Our target is a bacterial protein containing a DUF2007 domain. The site we are looking at spans a helix and the neighboring strands, and it mixes exposed hydrophobic side chains with polar groups.

Here is the target: MAFSLFRVKYVPVYTAFDVNRAWIVQEKLLCNGIKASIEVESCTQADLCASKASYSVCVPGNKANKAKELLDK

And here is our starting minibinder, 89 residues long: SERELYAILDDYMAFVRDRDPRLYELLEEFRRELRRASLSEKMGVIRRYNRRVAAMNGPAADKMTVEVGFIKMMSEVMQMVAEARAAAN

Predicted starting complex, target first:
């Protein structure tokens, strides 16, 4: 069990398989005053996974709806 | 704070020094440019170095771990730059 100073529940609002798309989304959220970070989920068993790594832009749970509205298609 | 930003960067650089010396040298350049840049310019510096790191070639056994660590480190740096800009208002 790792101790983390950053224990606030962040939730994913955007997931991509291209980190550059995740960077763009993170910057957009940050420019609109929404805290955002990227979490990486990598697959170490490539033979068993259809995709390599996925990149999730995560925000505080109480900002998730606002973030999704900003990113809405 | 900016102090925490450079602590995060320095921690990652220490991790990568013996694992990927070419990335380490690039990050030394990044750190210098980041310190020289005004607060409003720092995001541009970050974007430029994200692109330069993506252009580095050569998969290796440790490459995935190094790459994942870089992405996490840079996303935290981006957030800290944004927070510093907001606080400077």
């Amino acid at each position: 069990m790792a101790f983390s100073l950053f224990r606030v529940k962040y939730v994913p609002v955007y997931t991509a398989f291209d980190v550059n798309r995740a960077w763009i989304v993170q910057e957009k959220l940050l420019c609109n005053g929404i805290k955002a970070s990227i979490e990486v989920e990598s697959c170490t068993q490539a033979d068993l996974c259809a995709s390599k790594a996925s990149y999730s832009v995560c925000v505080p749970g109480n900002k998730a709806n606002k973030a999704k509205e900003l990113l809405d298609k | 704070s900016e102090r925490e930003l450079y602590a995060i960067l320095d921690d990652y650089m220490a991790f990568v020094r013996d694992r990927d010396p070419r990335l380490y040298e690039l990050l030394e350049e990044f750190r210098r440019e980041l310190r020289r840049a005004s607060l409003s310019e720092k995001m541009g510096v970050i974007r430029r170095y994200n692109r330069r790191v993506a252009a580095m070639n050569g998969p290796a056994a440790d490459k995935m771990t190094v790459e994942v660590g870089f992405i996490k480190m840079m996303s935290e740096v981006m957030q800290m730059v944004a927070e510093a800009r907001a606080a400077a208002n």

Every structure and effect you will meet is a computed prediction, with no binding measurements behind it.

At the outset, the binder's fourth helix lies across the site, reaching target Trp23, Leu30 and Val40 among others, while its third helix meets target Trp23 and Glu27. Each step mutates the working design, meaning the best so far, and is judged against it. Only improvements carry forward.

We begin in the fourth helix, with methionine 78 to phenylalanine and glutamine 79 to valine. Met78 rests against target Trp23, Gln26 and Glu27; Gln79 touches target Leu30 and hydrogen-bonds to the Ala36 backbone. The pair is predicted to weaken binding greatly. Phe78 keeps the same neighbors, while Val79 meets target Lys35 and loses the hydrogen bond. That loss, or the rigid ring, could be responsible.

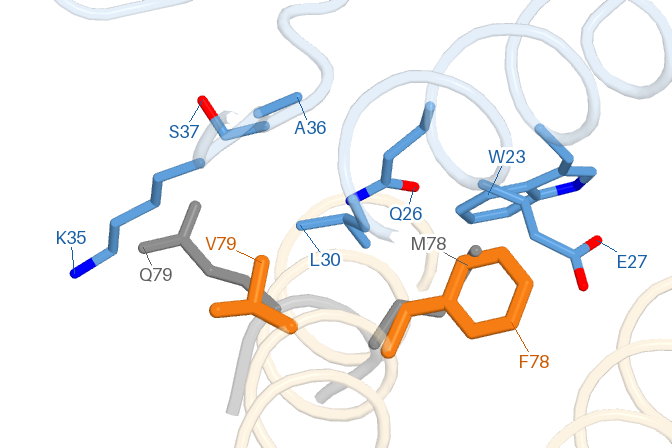
Methionine 78 to phenylalanine and glutamine 79 to valine, with old side chains gray, new ones orange, and target residues, including Trp23, Leu30 and Lys35, blue. Only one of the repeated predictions is pictured each time, with dashes for its possible hydrogen bonds; only those that persist from model to model count as bonds in the text.

Step two combines isoleucine 71 to asparagine with glutamine 79 to valine. Ile71, also in the fourth helix, nestles among target Val19, Trp23, Val40 and Tyr55. This is predicted to impair binding severely. Asn71 hydrogen-bonds to Tyr55 but leaves Val40, and Val79 only grazes the target. An amide probably suits this hydrophobic patch poorly, though the valine may share the blame.

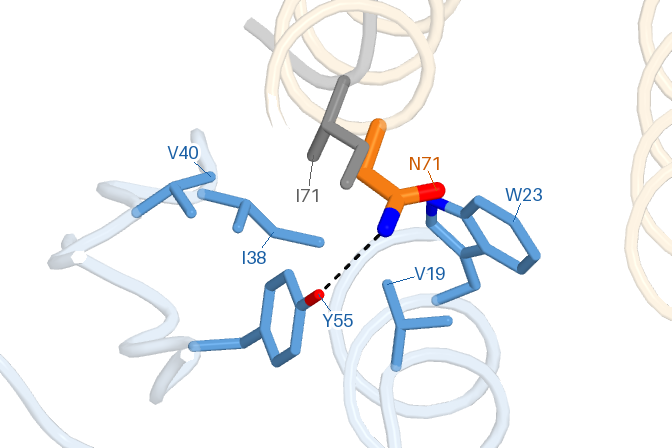
Isoleucine 71 to asparagine, among target Val19, Trp23, Val40 and Tyr55.

Next comes tyrosine 6 to phenylalanine, in the first helix, where there is no lasting target contact. Predicted binding is essentially unchanged. Phe6 also stays off the interface, so the hydroxyl seems dispensable. We keep the tyrosine.

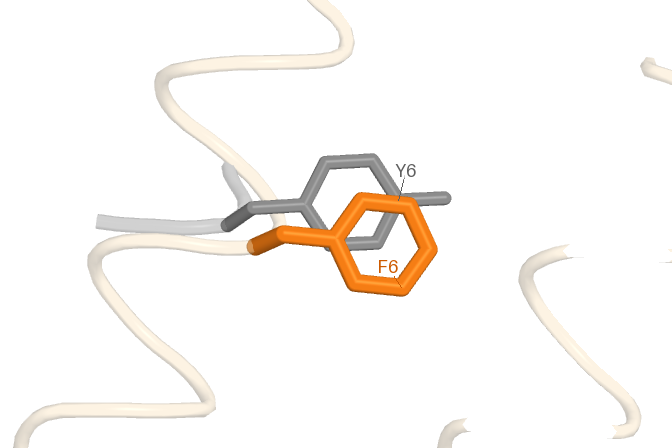
Tyrosine 6 to phenylalanine, with no target residue near enough to draw.

Step four takes methionine 43 to arginine and methionine 74 to threonine. Met43, in the third helix, leans on target Glu27, and Met74, in the fourth, on target Trp23. Together the mutations are predicted to diminish binding. Arg43 forms a salt bridge with Glu27, but Thr74 falls short of the target. Uncovering the tryptophan may cost more than an exposed charge pair returns.

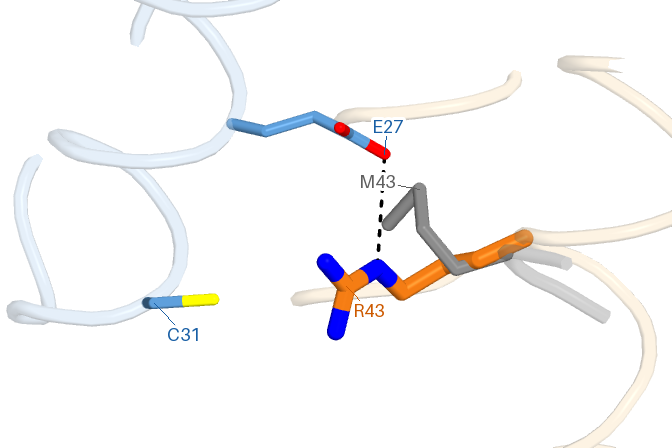
Methionine 43 to arginine, beside target Glu27 and Cys31.

Now consider methionine 43 to alanine with alanine 61 to proline. Met43 still lies against target Glu27, while Ala61 sits in a loop off the interface. The combination is predicted to improve binding, and both mutations enter the working design. Ala43 only brushes Glu27, and Pro61 stays clear of the target. Elsewhere, binder Lys72 gains a salt bridge to target Glu39, and binder Ser75 settles against target Trp23 and Ser37. Proline may stiffen the loop, but we cannot credit either mutation separately.

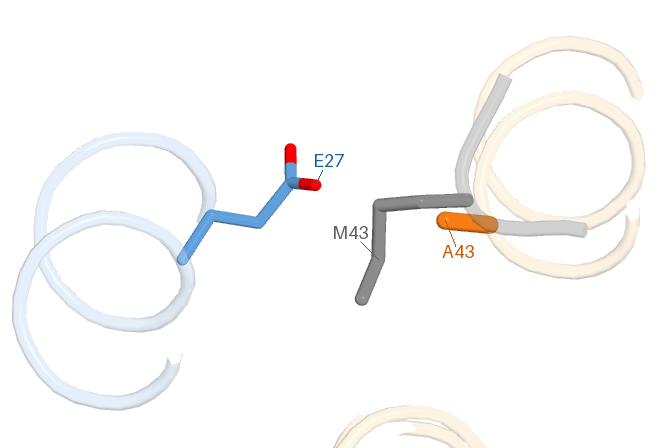
Methionine 43 to alanine, beside target Glu27.

Step six brings alanine 7 to isoleucine and methionine 74 to phenylalanine. Ala7, in the first helix, has no regular target partner; Met74 touches target Trp23. We find that this is predicted to weaken binding sharply. Ile7 remains off the interface and Phe74 still meets Trp23, but the binder sits in a different pose. Added bulk at either position might disturb the fit.

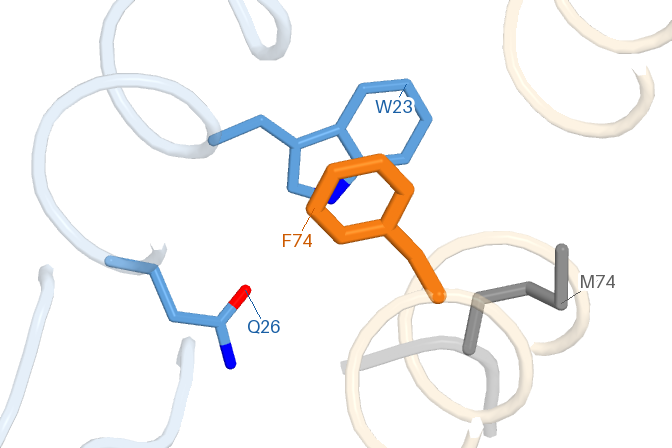
Methionine 74 to phenylalanine, near target Trp23 and Gln26.

We turn to serine 75 to asparagine, in the fourth helix. The serine contacts target Trp23, Ser37 and Ile38, hydrogen-bonding to the Ile38 backbone and, through its own backbone, to target Gln26. This mutation is predicted to strengthen binding, and we carry it forward. Asn75 hydrogen-bonds to Gln26, Ser37 and the Ile38 backbone; its longer amide, both donor and acceptor, plausibly bridges helix and strand better. The pose shifts, bringing binder Ile46 and Arg47 onto Trp23 and giving binder Glu67 a hydrogen bond to target Tyr55, while some contacts go, including binder Lys72's salt bridge.

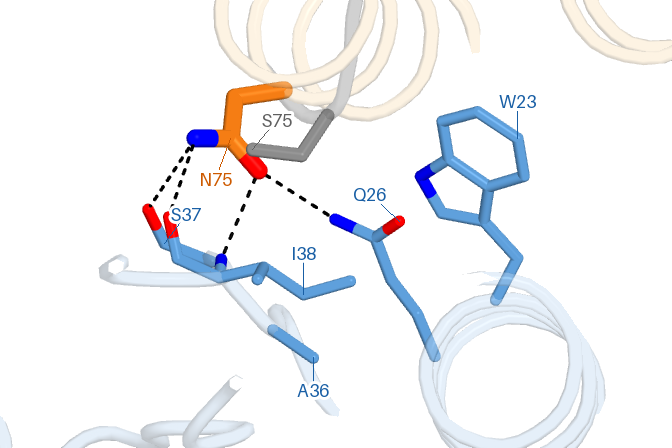
Serine 75 to asparagine, with target Trp23, Gln26, Ser37 and Ile38.

Step eight changes arginine 47 to methionine and asparagine 50 to phenylalanine, at third-helix positions that both touch target Trp23. The pair is predicted to impair binding. Both replacements keep that contact, and Phe50 adds target Val19, but the binder moves, parting its Ile46 from Trp23 and its Glu67 from target Tyr55. The added hydrophobic surface apparently fails to repay those losses.

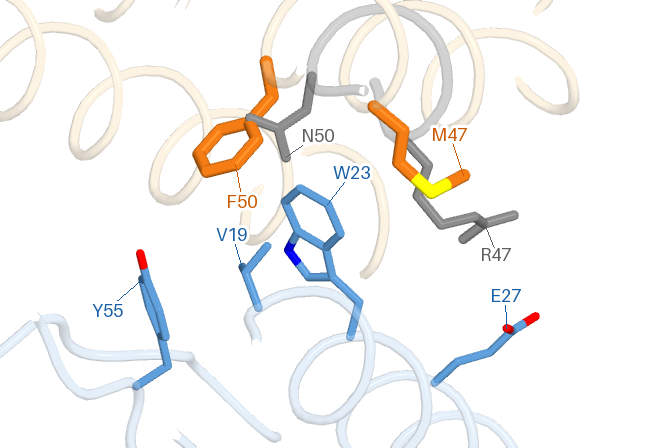
Arginine 47 to methionine and asparagine 50 to phenylalanine, with target Val19, Trp23, Glu27 and Tyr55.

What about glutamate 67 to valine with methionine 74 to isoleucine? In the fourth helix, Glu67 lies against target Tyr55 and hydrogen-bonds to it, and Met74 meets target Trp23. These mutations are predicted to diminish binding greatly. Val67 loses touch with the target, and although Ile74 still reaches Trp23, binder Ile46 no longer does. The missing hydrogen bond may matter, as may placing beta-branched residues in a helix.

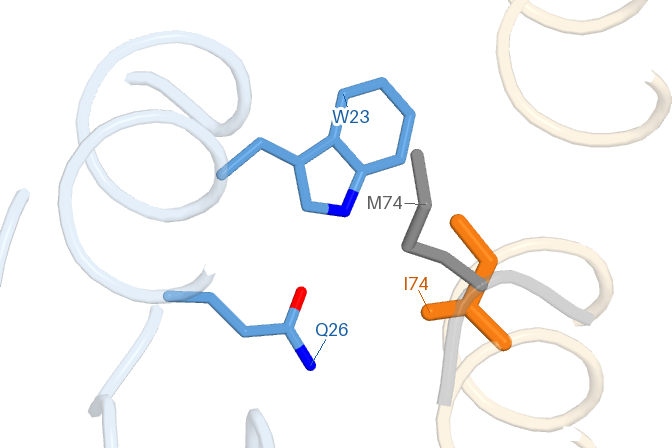
Methionine 74 to isoleucine, near target Trp23 and Gln26.

Step ten pairs asparagine 50 to tyrosine with arginine 85 to threonine. Asn50 touches target Trp23, and Arg85, late in the fourth helix, hydrogen-bonds to the backbone of target Leu30. This is predicted to weaken binding drastically. The binder cannot be placed reliably, so we have no new contacts to read. Crowding at 50 and lost reach at 85 are both possibilities.

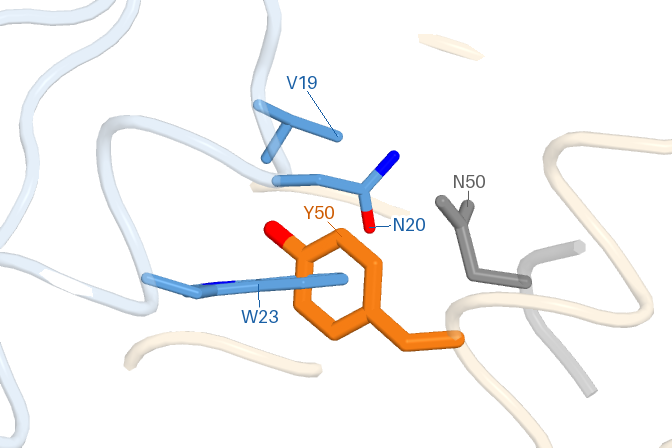
Asparagine 50 to tyrosine, with the variant laid onto the working design's pose near target Val19, Asn20 and Trp23.

Then we have arginine 47 to aspartate and alanine 82 to lysine. Arg47 rests on target Trp23, while Ala82, in the fourth helix, skims target Leu30. The two are predicted to impair binding severely, and again no dependable pose emerges. Aspartate might be repelled by target Glu27, or lysine might fit badly beside the leucine.

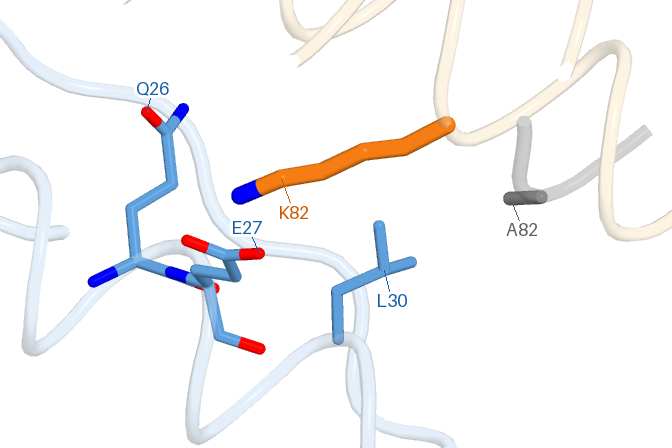
Alanine 82 to lysine, with the variant laid onto the working design's pose near target Gln26, Glu27 and Leu30.

Step twelve is glycine 58 to alanine, at a loop position without lasting target contact. It is predicted to diminish binding sharply. Ala58 stays off the target too, yet the binder shifts. Its Ile46 and Arg47 leave target Trp23 and its Asn75 loses the bond to target Ser37, although other contacts form. Perhaps the loop needs a backbone shape that glycine adopts more easily.

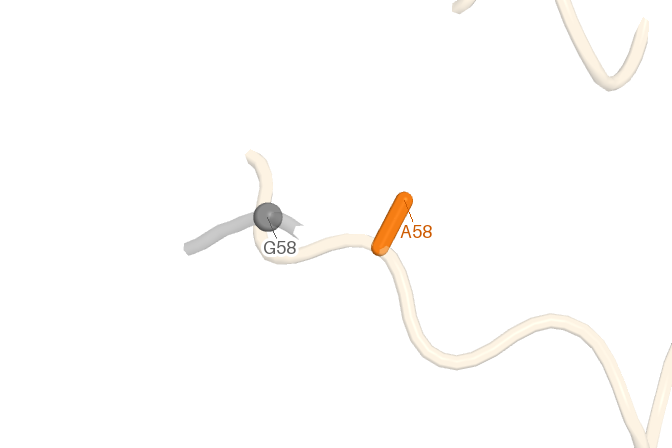
Glycine 58 to alanine, with no target residue close enough to show.

Now take arginine 85 to lysine, on its own. The arginine donates that hydrogen bond to the target's Leu30 backbone. The swap is predicted to weaken binding greatly. Lys85 holds no stable contact, and the pose slides, shedding the same contacts as in step twelve. Since the charge is preserved, arginine's reach and hydrogen-bonding geometry are probably what count.

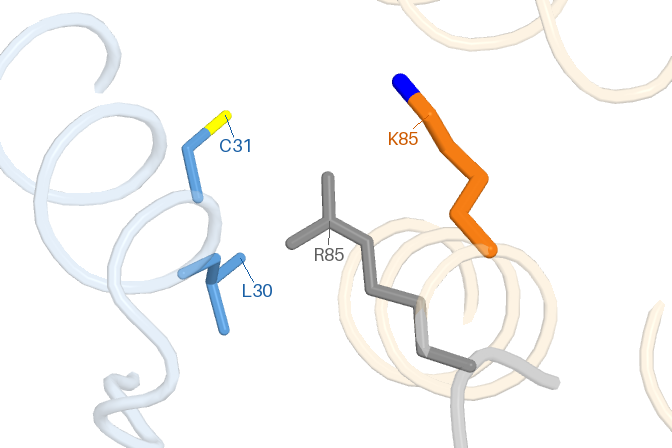
Arginine 85 to lysine, beside target Leu30 and Cys31.

Step fourteen is glutamine 79 to leucine. In the present pose, Gln79 only grazes target Lys35. This single mutation is predicted to impair binding drastically, leaving no trustworthy pose. So faint a contact does not explain so large an effect.

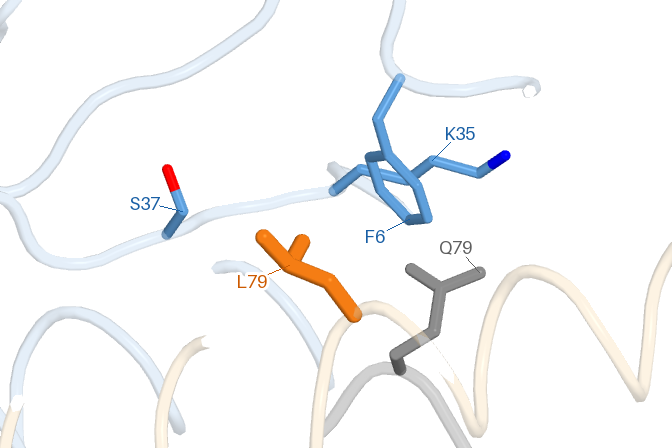
Glutamine 79 to leucine, with target Phe6, Lys35 and Ser37.

Next is valine 66 to leucine, at a fourth-helix position with no regular target partner. It is predicted to boost binding, and Leu66 joins the working design. The leucine also stays off the target, but the pose adjusts. Binder Ala54 meets target Trp23 and binder Ala82 closes on target Leu30, while binder Ile46, Arg47 and Ile71 leave Trp23. The benefit looks indirect, possibly through packing within the binder.

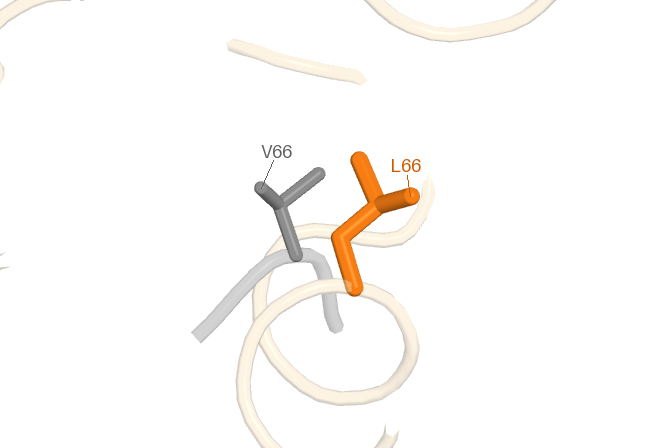
Valine 66 to leucine, with no target residue within drawing range.

Step sixteen changes alanine 43 to leucine, where the alanine just brushes target Glu27. Binding is predicted to stay about the same. Leu43 makes only glancing contact with target Glu27 and Cys31, suggesting a tolerant spot at the rim. The alanine remains.

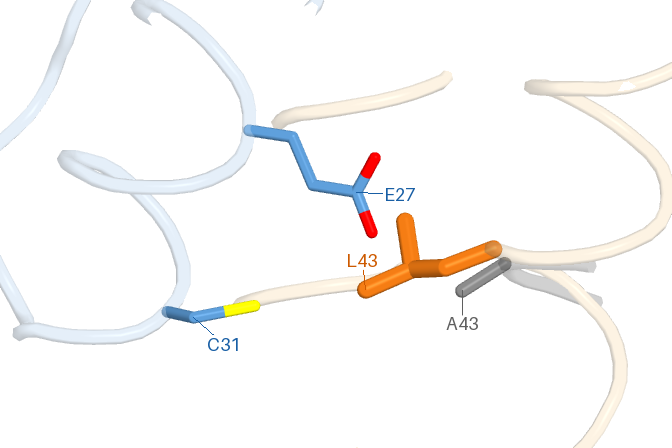
Alanine 43 to leucine, beside target Glu27 and Cys31.

We move on to asparagine 50 to tyrosine with glutamine 79 to aspartate. Asn50 lies against target Trp23, and Gln79 now rests on target Lys35. The pair is predicted to diminish binding. Tyr50 reaches target Val19 as well as Trp23, but Asp79 finds no lasting partner, despite the lysine's opposite charge. Binder Ala54 and Ala82 lose their contacts as others form. Either the bulky ring or the shorter acid could be at fault.

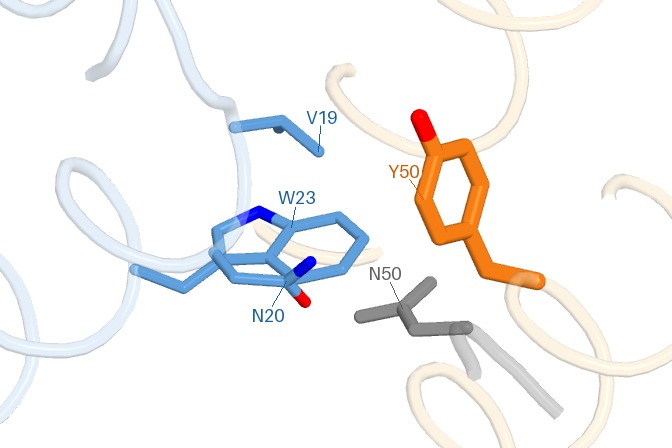
Asparagine 50 to tyrosine, with the old binder laid onto the new pose near target Val19, Asn20 and Trp23.

Step eighteen combines arginine 51 to methionine and phenylalanine 70 to leucine. Arg51, in the third helix, skims target Asn20; Phe70, in the fourth, presses against target Trp23. This is predicted to weaken binding severely. Met51 is off the target, Leu70 still touches Trp23, and the pose shifts. Binder Ile46, Arg47 and Met74 move onto Trp23, while binder Ala54, Val68 and Ala82 lose contacts. Leucine may be a poor substitute for a ring against tryptophan, though the two mutations are not separated.

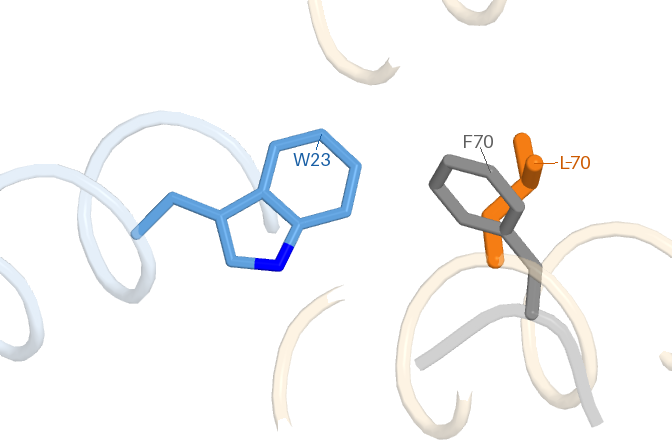
Phenylalanine 70 to leucine, beside target Trp23.

Our best design is therefore the one from step fifteen, carrying methionine 43 to alanine, alanine 61 to proline, valine 66 to leucine and serine 75 to asparagine. Together these are predicted to strengthen binding greatly over the start, and the interface is modelled with confidence.

Here is its sequence: SERELYAILDDYMAFVRDRDPRLYELLEEFRRELRRASLSEKAGVIRRYNRRVAAMNGPAPDKMTLEVGFIKMMNEVMQMVAEARAAAN

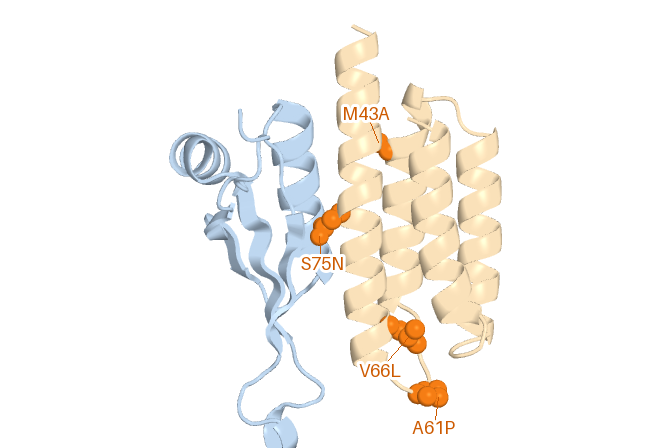
The final complex, with the target pale blue, the binder pale orange and the side chains that differ from the start as orange spheres.

So what does this target want? The predictions favor a fourth helix with a hydrophobic face: binder Phe70 against target Trp23, binder Val68 and Ile71 at the patch around target Val40, and binder Met78 and Ala82 on target Leu30. From the third helix, compact Asn50 and Ala54 flank the tryptophan, and Arg47 pairs with target Glu27.

They also favor particular polar side chains along that face. Single mutations support asparagine at 75, bonding to target Gln26 and the Ile38 backbone, glutamine at 79, near target Lys35, and arginine at 85, although its backbone bond is not among the final contacts. Glutamate at 67, bonding to target Tyr55, has less direct support. Away from the interface, they prefer glycine at 58 and leucine at 66.

With the caution due to paired mutations, the predictions argue against aromatic rings at 50, a polar residue at 71, and replacing Met74. Above all, they favor judging the whole pose, because a new local contact often comes with losses elsewhere.